Engineer: A lysine on one strand of the target sits among the antibody's aromatic rings. The target is a TF-B3 domain-containing protein: MELCSKILKRTDVEVRLSFPTATMRKHFRLDQEGGKSVDFKVTDKYAKVWPFRLYTRNNGHPKPVLTKGWINFVKKNKLRVGDKVIFFVHENGDQLGIRVQRNIKLLGQEHWAEYM

The starting antibody Fv is: VH: QVQLQESGPGLVKPSETLSLTCTVSGGSISSDNYDWGWIRQPPGKGLEWIGSIFGLEFTFYNPSLKSRVTISVDTSKNQFSLKMNSMTAADTAVYYCARLLQEYYSDSGRRYSEDFDYWGQGTLVTVSS VL: QSALTQPPSVSGAPGQRVAISCTGSSAYIGPGKSVHWYQQLPRTAPKLLIYGKSKRPSGVPDRFSGSQSGTSASLVITGLQPEDEADYFCQSSLFILGLTVFGTGTKVTVL

The predicted pose of the binder on its target:
Amino acid sequence: MELCSKILKRTDVEVRLSFPTATMRKHFRLDQEGGKSVDFKVTDKYAKVWPFRLYTRNNGHPKPVLTKGWINFVKKNKLRVGDKVIFFVHENGDQLGIRVQRNIKLLGQEHWAEYM
Amino acid sequence: QVQLQESGPGLVKPSETLSLTCTVSGGSISSDNYDWGWIRQPPGKGLEWIGSIFGLEFTFYNPSLKSRVTISVDTSKNQFSLKMNSMTAADTAVYYCARLLQEYYSDSGRRYSEDFDYWGQGTLVTVSS
Amino acid sequence: QSALTQPPSVSGAPGQRVAISCTGSSAYIGPGKSVHWYQQLPRTAPKLLIYGKSKRPSGVPDRFSGSQSGTSASLVITGLQPEDEADYFCQSSLFILGLTVFGTGTKVTVL
């Protein structure tokens, strides 16, 4: 079940991931007060574990950010601007998954191909 | 092979802070495949997970202890440490450090594990006036 | 209540079979979850005995076996020996928040 997704912008590739997390946070009880953080784990489709730090901003910014772990994920997997990142829940309901899709052109049509 | 050894005071006064260190030998604390944890056992009782540190910087704690526990790493000494504030008599226990394996390979591919495959000998910490 | 429940004790004569149950909610035991088992001999640190439901680390005799079905896991010791007298703990994790839980523990007595 997909919880949230984002097409990566330049800042998401270079600095941190900012995205709509409300469904994910509610589902896994990751809600934090402003100025607070929570560490959590996700798995990719190859069962590799990726830890991230979710920070809820003090200034009332509507989107929390992944501050630690995210750029390492970007660099190690060579993500780029325009890639789509998807957070989803596994069928057992307590494992958060991450997938990445890349836009490609096949037979003159654009497709989202599974990148990782 | 890898060995873990706890060190620190055996006696702590009530309300004071416990500081324990686990020294890792026969392997690197910086290895990508392993994470590190602390477990305790009150005399005659069961095992209680205190917390773990992943990727040398991501910490996960037992919710009942989270407000007073800090786990940290010193890679230059190949060590990780436990700090527990506001000790009481209920915190009297043997404290173990252990290595955590996140994943293993099976015939069907990579699998999640989160098992503790190597443990230190343990150190008794007594909290008394 | 504890998230993983075990009987407080079991006993058997040498050569007999004993079984230790570990029961919990589907959050800790179920599809996509693996239970691990530890043996703790008197006055020693725990030792990994079974991981990934049923796998044995090198050096663990095949008279120790593990299985898992539904929200229950089981450790079976066949050919019970005096040195098997120990405490046995199951363990699982709630993965996303890195929460680890040990079972309540079972003392095995060899008669």

Analyst: That is target Lys41. Numbering is sequential along each chain, and antibody residues are marked heavy or light. All structures and binding outcomes here are computed predictions, not experimental measurements.

Engineer: Is binding enhanced by heavy Gly55Tyr + Ser106Pro, where neither original residue steadily touches the target?

Analyst: No, predicted binding is diminished. The variant has no reliable pose, so contacts cannot explain why. The starting design remains the baseline.

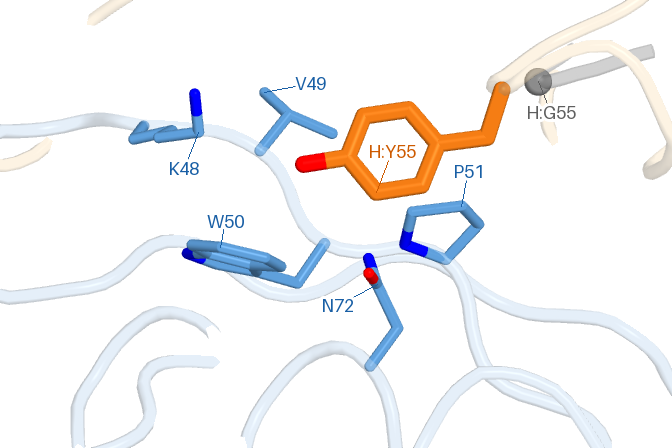
Heavy Gly55Tyr, old residue in gray and new in orange, with target Trp50, Pro51 and Asn72 in blue. Throughout, dashed lines are the polar contacts of just the one model drawn; only those that persist from model to model count as bonds in the text.

Engineer: Light Leu97 grazes target Phe28, Leu30 and Asp39. Will heavy Gly55Tyr + light Leu97Phe let the antibody engage more strongly?

Analyst: No, less strongly in the prediction, and both are dropped. The pose is uncertain, and neither added ring can be blamed alone.

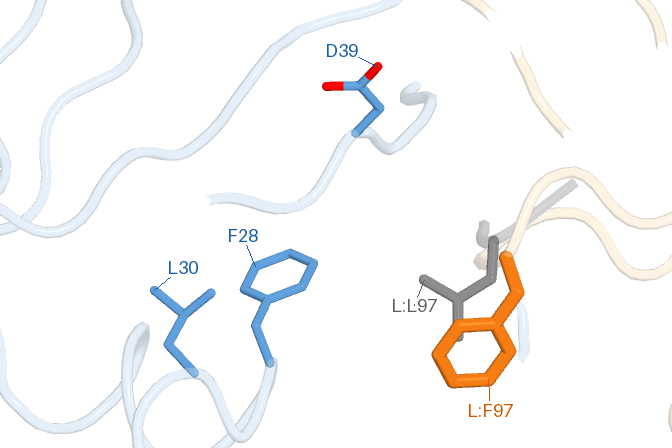
Light Leu97Phe with target Phe28, Leu30 and Asp39.

Engineer: Light Gly98 just brushes target Lys41. Does light Gly98Asp make the antibody stickier?

Analyst: No, it is predicted to be less sticky, so glycine stays. No dependable pose emerges. An acid near lysine looks attractive, but this loop may need glycine's small size or flexibility.

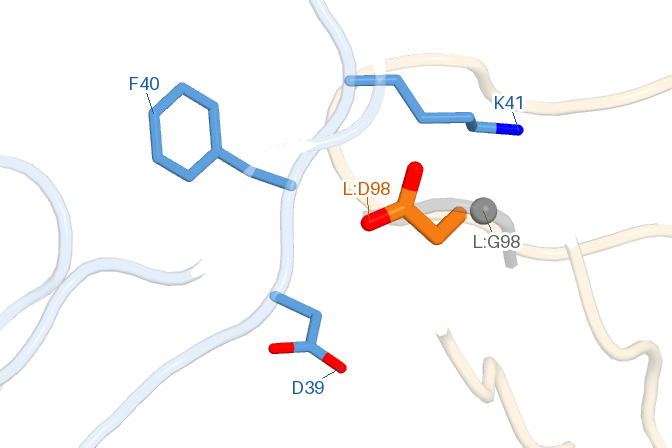
Light Gly98Asp with target Asp39, Phe40 and Lys41.

Engineer: Heavy Phe58 rests against target Asp39, Pro51, Phe52, Arg53 and Lys68. Is binding enhanced by heavy Phe58Glu?

Analyst: No, predicted binding is greatly diminished, and the baseline stands. The pose is unresolved, but glutamate probably sacrifices the ring's broad packing while bringing negative charge toward target Asp39.

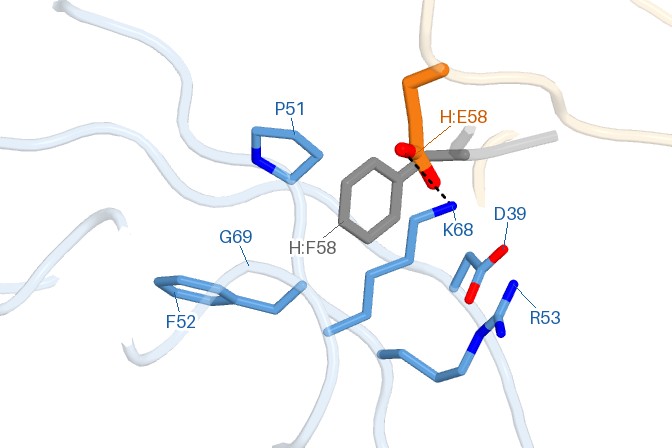
Heavy Phe58Glu with target Asp39, Pro51, Phe52 and Lys68.

Engineer: Light Lys33 forms a salt bridge with target Asp94, and light Phe95 lies against target Lys41, Val42, Thr43, Val49 and Gln95. Will light Lys33Arg + Phe95Tyr + Gly98Leu engage more strongly?

Analyst: No, far less strongly as modelled, and none is kept. There is no trustworthy pose. Each substitution adds bulk, so crowding is plausible, though its source is unclear.

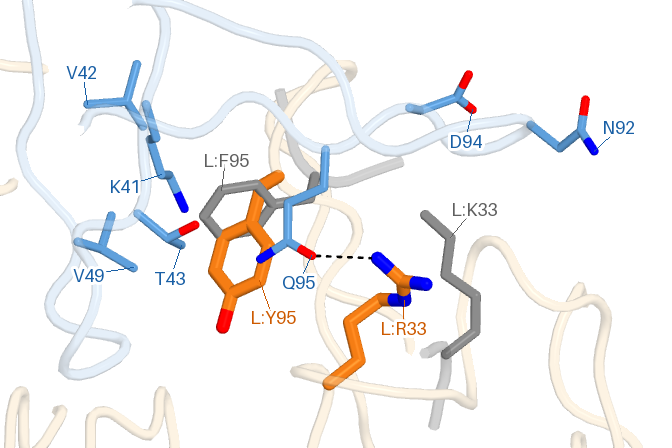
Light Phe95Tyr and Lys33Arg with target Lys41, Val49, Asp94 and Gln95.

Engineer: Heavy Phe116, in CDR-H3, has no stable target contact. Does heavy Phe116Lys make the antibody stickier?

Analyst: Yes, stickier by prediction, and it becomes the baseline. The lysine makes no steady contact either, but the pose shifts. Heavy Asp35 gains a salt bridge to target Lys41, and heavy Tyr104 and Tyr105 meet target Ala47 and Gln95, respectively. Heavy Arg110 leaves target Ala47 and Lys48, and heavy Tyr112 leaves target Val49. The benefit seems indirect, perhaps through a change in how the loop sits.

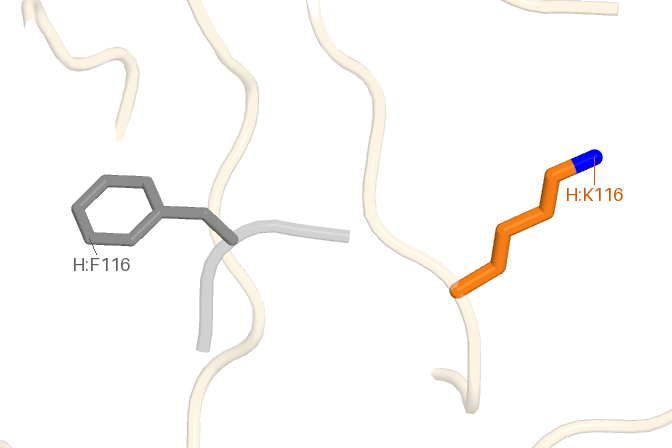
Heavy Phe116Lys, with the old binder laid onto the new pose and no target residue near enough to draw.

Engineer: Now heavy Gly55 has no steady partner, heavy Thr59 skims target Asp39, and heavy Ser106 touches target Ala47. Is binding enhanced by heavy Gly55Tyr + Thr59Ala + Ser106Pro?

Analyst: Yes, predicted binding is enhanced, and all three carry forward. Heavy Tyr55 meets target Pro51 and hydrogen-bonds to target Asn72, while the alanine and proline keep their predecessors' contacts. A backbone hydrogen bond forms between heavy Glu57 and target Lys68, and one between light Phe95 and target Asp94 disappears. The tyrosine and proline fare worse together on the starting design, so the shifted pose or the alanine may make the difference.

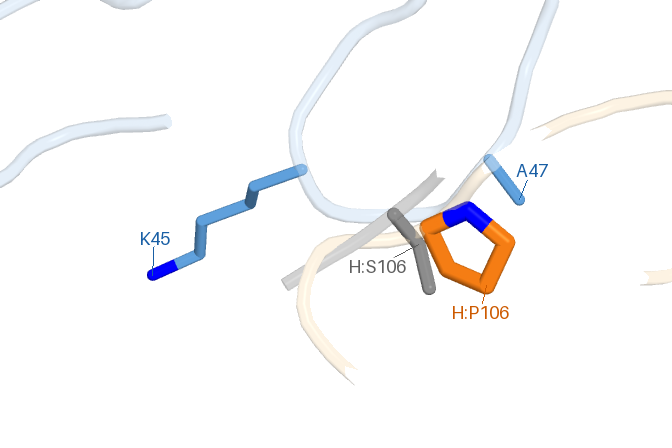
Heavy Ser106Pro with target Lys45 and Ala47.

Engineer: Light Ile96 contacts target Phe28, Asp94, Gln95 and Leu96, and pairs backbones with target Lys41. Heavy Phe58 still covers the patch around target Pro51. Will heavy Phe58Glu + light Ile96Val engage more strongly?

Analyst: No, the prediction is far weaker binding, so both are discarded. No clear pose results. The glutamate, very damaging alone, is the likelier cause; valine's own effect is unknown.

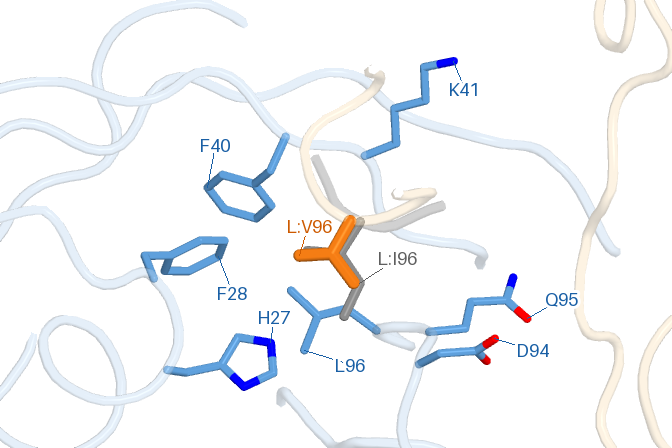
Light Ile96Val with target Phe28, Lys41, Asp94 and Leu96.

Engineer: Heavy Asp35 pairs with target Lys41, and light Leu94 hardly reaches target Asp94. Does heavy Asp35Gly + light Leu94Phe make the antibody stickier?

Analyst: No, much less sticky as computed, and the baseline holds. The pose is uncertain. Glycine cannot form the salt bridge, a plausible cost, but the new ring may also contribute.

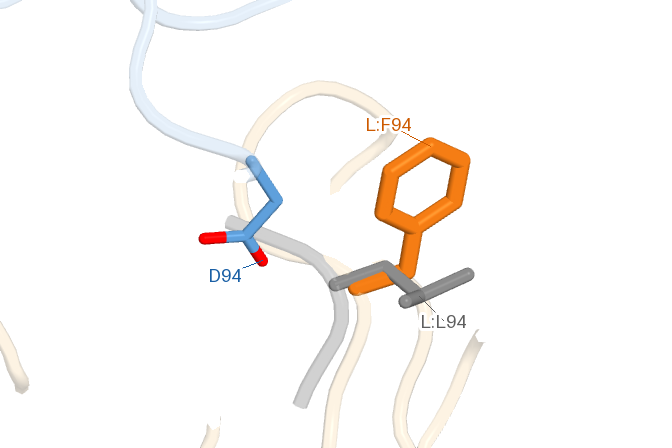
Light Leu94Phe with target Asp94.

Engineer: Heavy Glu57 holds target Lys68 through packing, a salt bridge and a backbone hydrogen bond, while heavy Glu103 has no steady contact. Is binding enhanced by heavy Glu57Asp + Glu103Asp?

Analyst: Yes, enhanced in the prediction, giving a new baseline. Heavy Asp57 keeps only the backbone bond, heavy Asp103 finds no stable partner, and heavy Tyr105 gains target His90. These contacts do not readily explain the gain, but suggest that this salt bridge is dispensable.

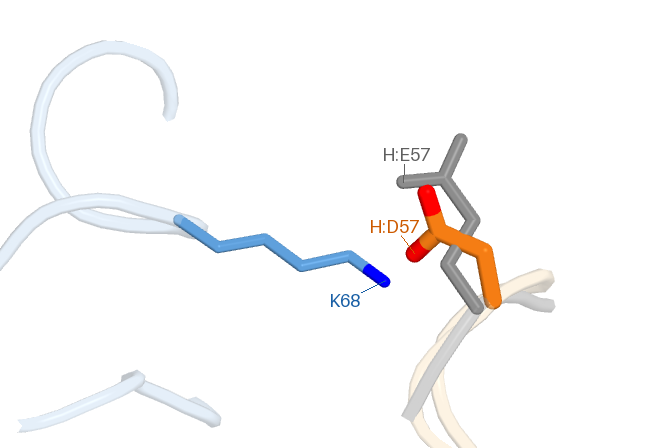
Heavy Glu57Asp with target Lys68.

Engineer: Heavy Phe54 covers target Lys41, Val49 and Pro51, heavy Asp57 bonds to target Lys68, and light Lys33 pairs with target Asp94. Will heavy Phe54Gln + heavy Asp57Ile + light Lys33His engage more strongly?

Analyst: No, far less strongly by prediction, and none is retained. In a shifted pose, heavy Gln54 hydrogen-bonds to target Lys41, heavy Ile57 makes a backbone bond to target Arg53, and light His33 hydrogen-bonds to target Asp94 in place of the salt bridge. Heavy Asp32 and Asp35 also lose their bridges to target Lys48 and Lys41. Losing charge pairs and aromatic packing probably outweighs the new contacts.

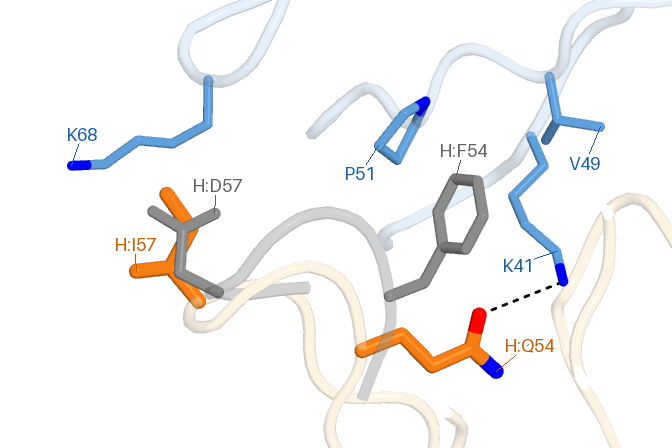
Heavy Phe54Gln and Asp57Ile with target Lys41, Val49, Pro51 and Lys68.

Engineer: Heavy Tyr55 touches target Trp50, Pro51 and Asn72, heavy Asp57 has its backbone bond, and light Ile96 nestles by target Phe28, Phe40 and Leu96. Does heavy Tyr55Glu + heavy Asp57Arg + light Ile96Lys make the antibody stickier?

Analyst: Yes, stickier as modelled, and this becomes the baseline. Light Lys96 keeps the backbone pairing with target Lys41 and much of the packing, adding hydrogen bonds to target His27, Gly93 and Asp94. Heavy Glu55 still touches target Pro51, and heavy Gln102 gains target Val49. Heavy Arg57 keeps the backbone bond and lies against target Lys68 despite their like charges. The new lysine's long carbon stem and polar tip may suit its mixed surroundings, but its contribution is not isolated.

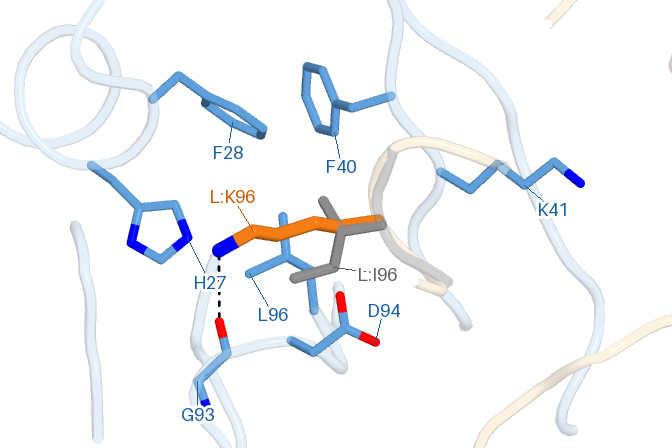
Light Ile96Lys with target His27, Phe28, Lys41, Gly93 and Asp94.

Engineer: Heavy Asn33 bonds to the backbone of target Val49, heavy Phe58 contacts target Asp39, Pro51, Phe52, Lys68 and Gly69, and heavy Tyr105 meets target His90 and Gln95. Is binding enhanced by heavy Asn33Gln + Phe58Tyr + Tyr105Trp?

Analyst: No, computed binding is sharply diminished, so the baseline stays. Heavy Gln33 keeps the bond and adds packing, but heavy Tyr58 retains only target Pro51 and Lys68, and heavy Trp105 only target Gln95. Heavy Glu55 and Arg57 lose packing too. The larger rings may fit less snugly.

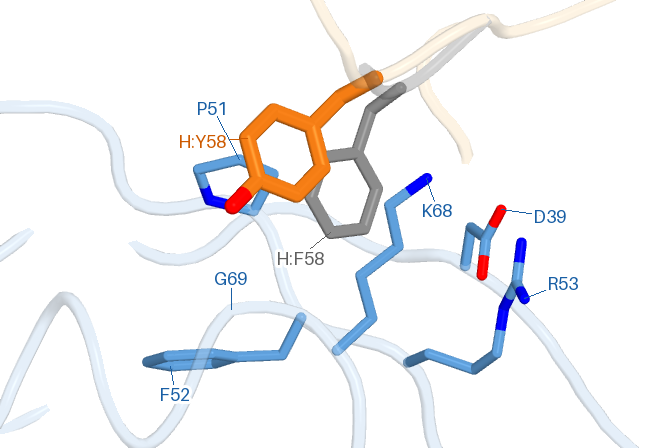
Heavy Phe58Tyr with target Asp39, Pro51, Phe52 and Lys68.

Engineer: Starting from those same baseline contacts, with heavy Arg57 against target Lys68, will heavy Arg57Tyr + Phe58His + Tyr105Arg engage more strongly?

Analyst: No, it is expected to engage less strongly and is set aside. Heavy Tyr57 touches target Lys68 without the backbone bond. Heavy His58 hydrogen-bonds to target Asp39 but loses target Gly69, and heavy Arg105 keeps target His90 but loses target Gln95. The missing backbone bond or thinner packing could be responsible.

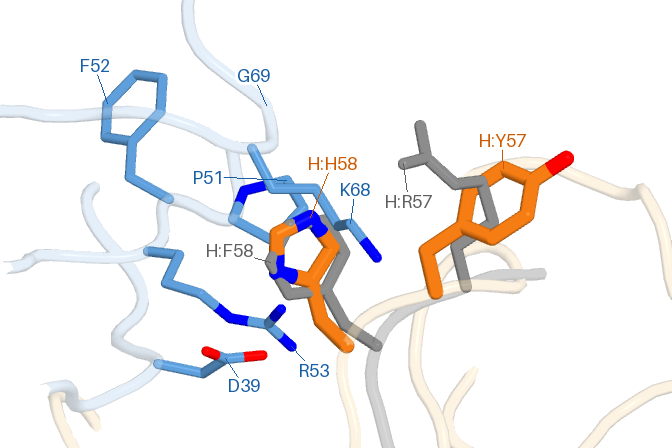
Heavy Phe58His and Arg57Tyr with target Asp39, Pro51, Phe52 and Lys68.

Engineer: Heavy Phe54 spans target Lys41, Val49 and Pro51. Does heavy Phe54Leu make the antibody stickier?

Analyst: No, less sticky in the prediction, so phenylalanine stays. Leucine misses target Val49, and the bridge from heavy Asp35 to target Lys41 disappears, although heavy Phe60 gains packing. The ring may both cover this surface and help position the target lysine.

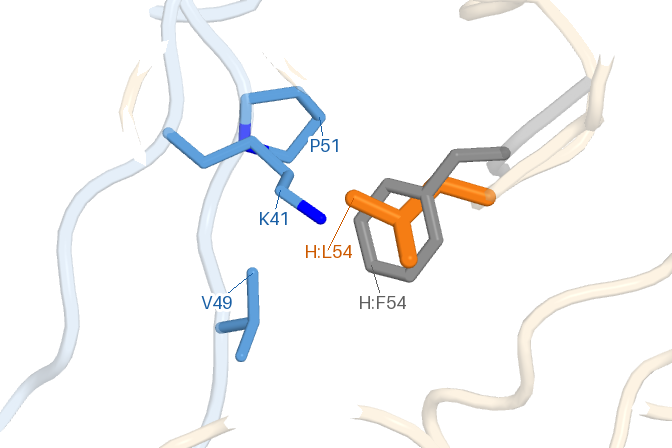
Heavy Phe54Leu with target Lys41, Val49 and Pro51.

Engineer: Which design comes out best overall?

Analyst: The one carrying heavy Gly55Glu + Glu57Arg + Thr59Ala + Glu103Asp + Ser106Pro + Phe116Lys and light Ile96Lys. It is predicted to bind far better than the start, with a confidently modelled interface: VH: QVQLQESGPGLVKPSETLSLTCTVSGGSISSDNYDWGWIRQPPGKGLEWIGSIFELRFAFYNPSLKSRVTISVDTSKNQFSLKMNSMTAADTAVYYCARLLQDYYPDSGRRYSEDKDYWGQGTLVTVSS VL: QSALTQPPSVSGAPGQRVAISCTGSSAYIGPGKSVHWYQQLPRTAPKLLIYGKSKRPSGVPDRFSGSQSGTSASLVITGLQPEDEADYFCQSSLFKLGLTVFGTGTKVTVL

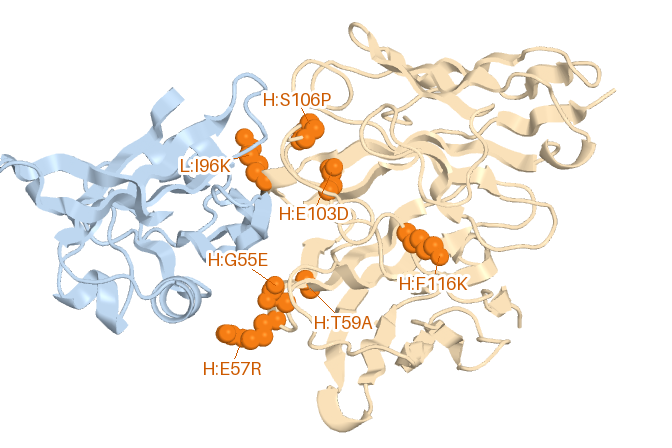
The final complex, with the target pale blue, the binder pale orange and side chains that differ from the start as orange spheres.

Engineer: What does this target want from a binder?

Analyst: The predictions favor surrounding target Lys41 with rings at heavy Phe54, heavy Phe60 and light Phe95, an acid at heavy Asp35, and backbone pairing from light position 96. They also favor phenylalanine at heavy 58, over target Pro51 and Phe52. The best design pairs heavy Asp32 with target Lys48 and light Lys33 with target Asp94, and extends light Lys96 toward target His27, though no variant isolates these. Heavy 57 accepts either charge where its backbone bond to target Lys68 survives, and lysine at heavy 116 appears to help indirectly.

They disfavor an acid at heavy 58, leucine at heavy 54 and aspartate in place of light Gly98. Combinations that put other rings at heavy 58 or break the salt bridge to target Lys41 also fare worse.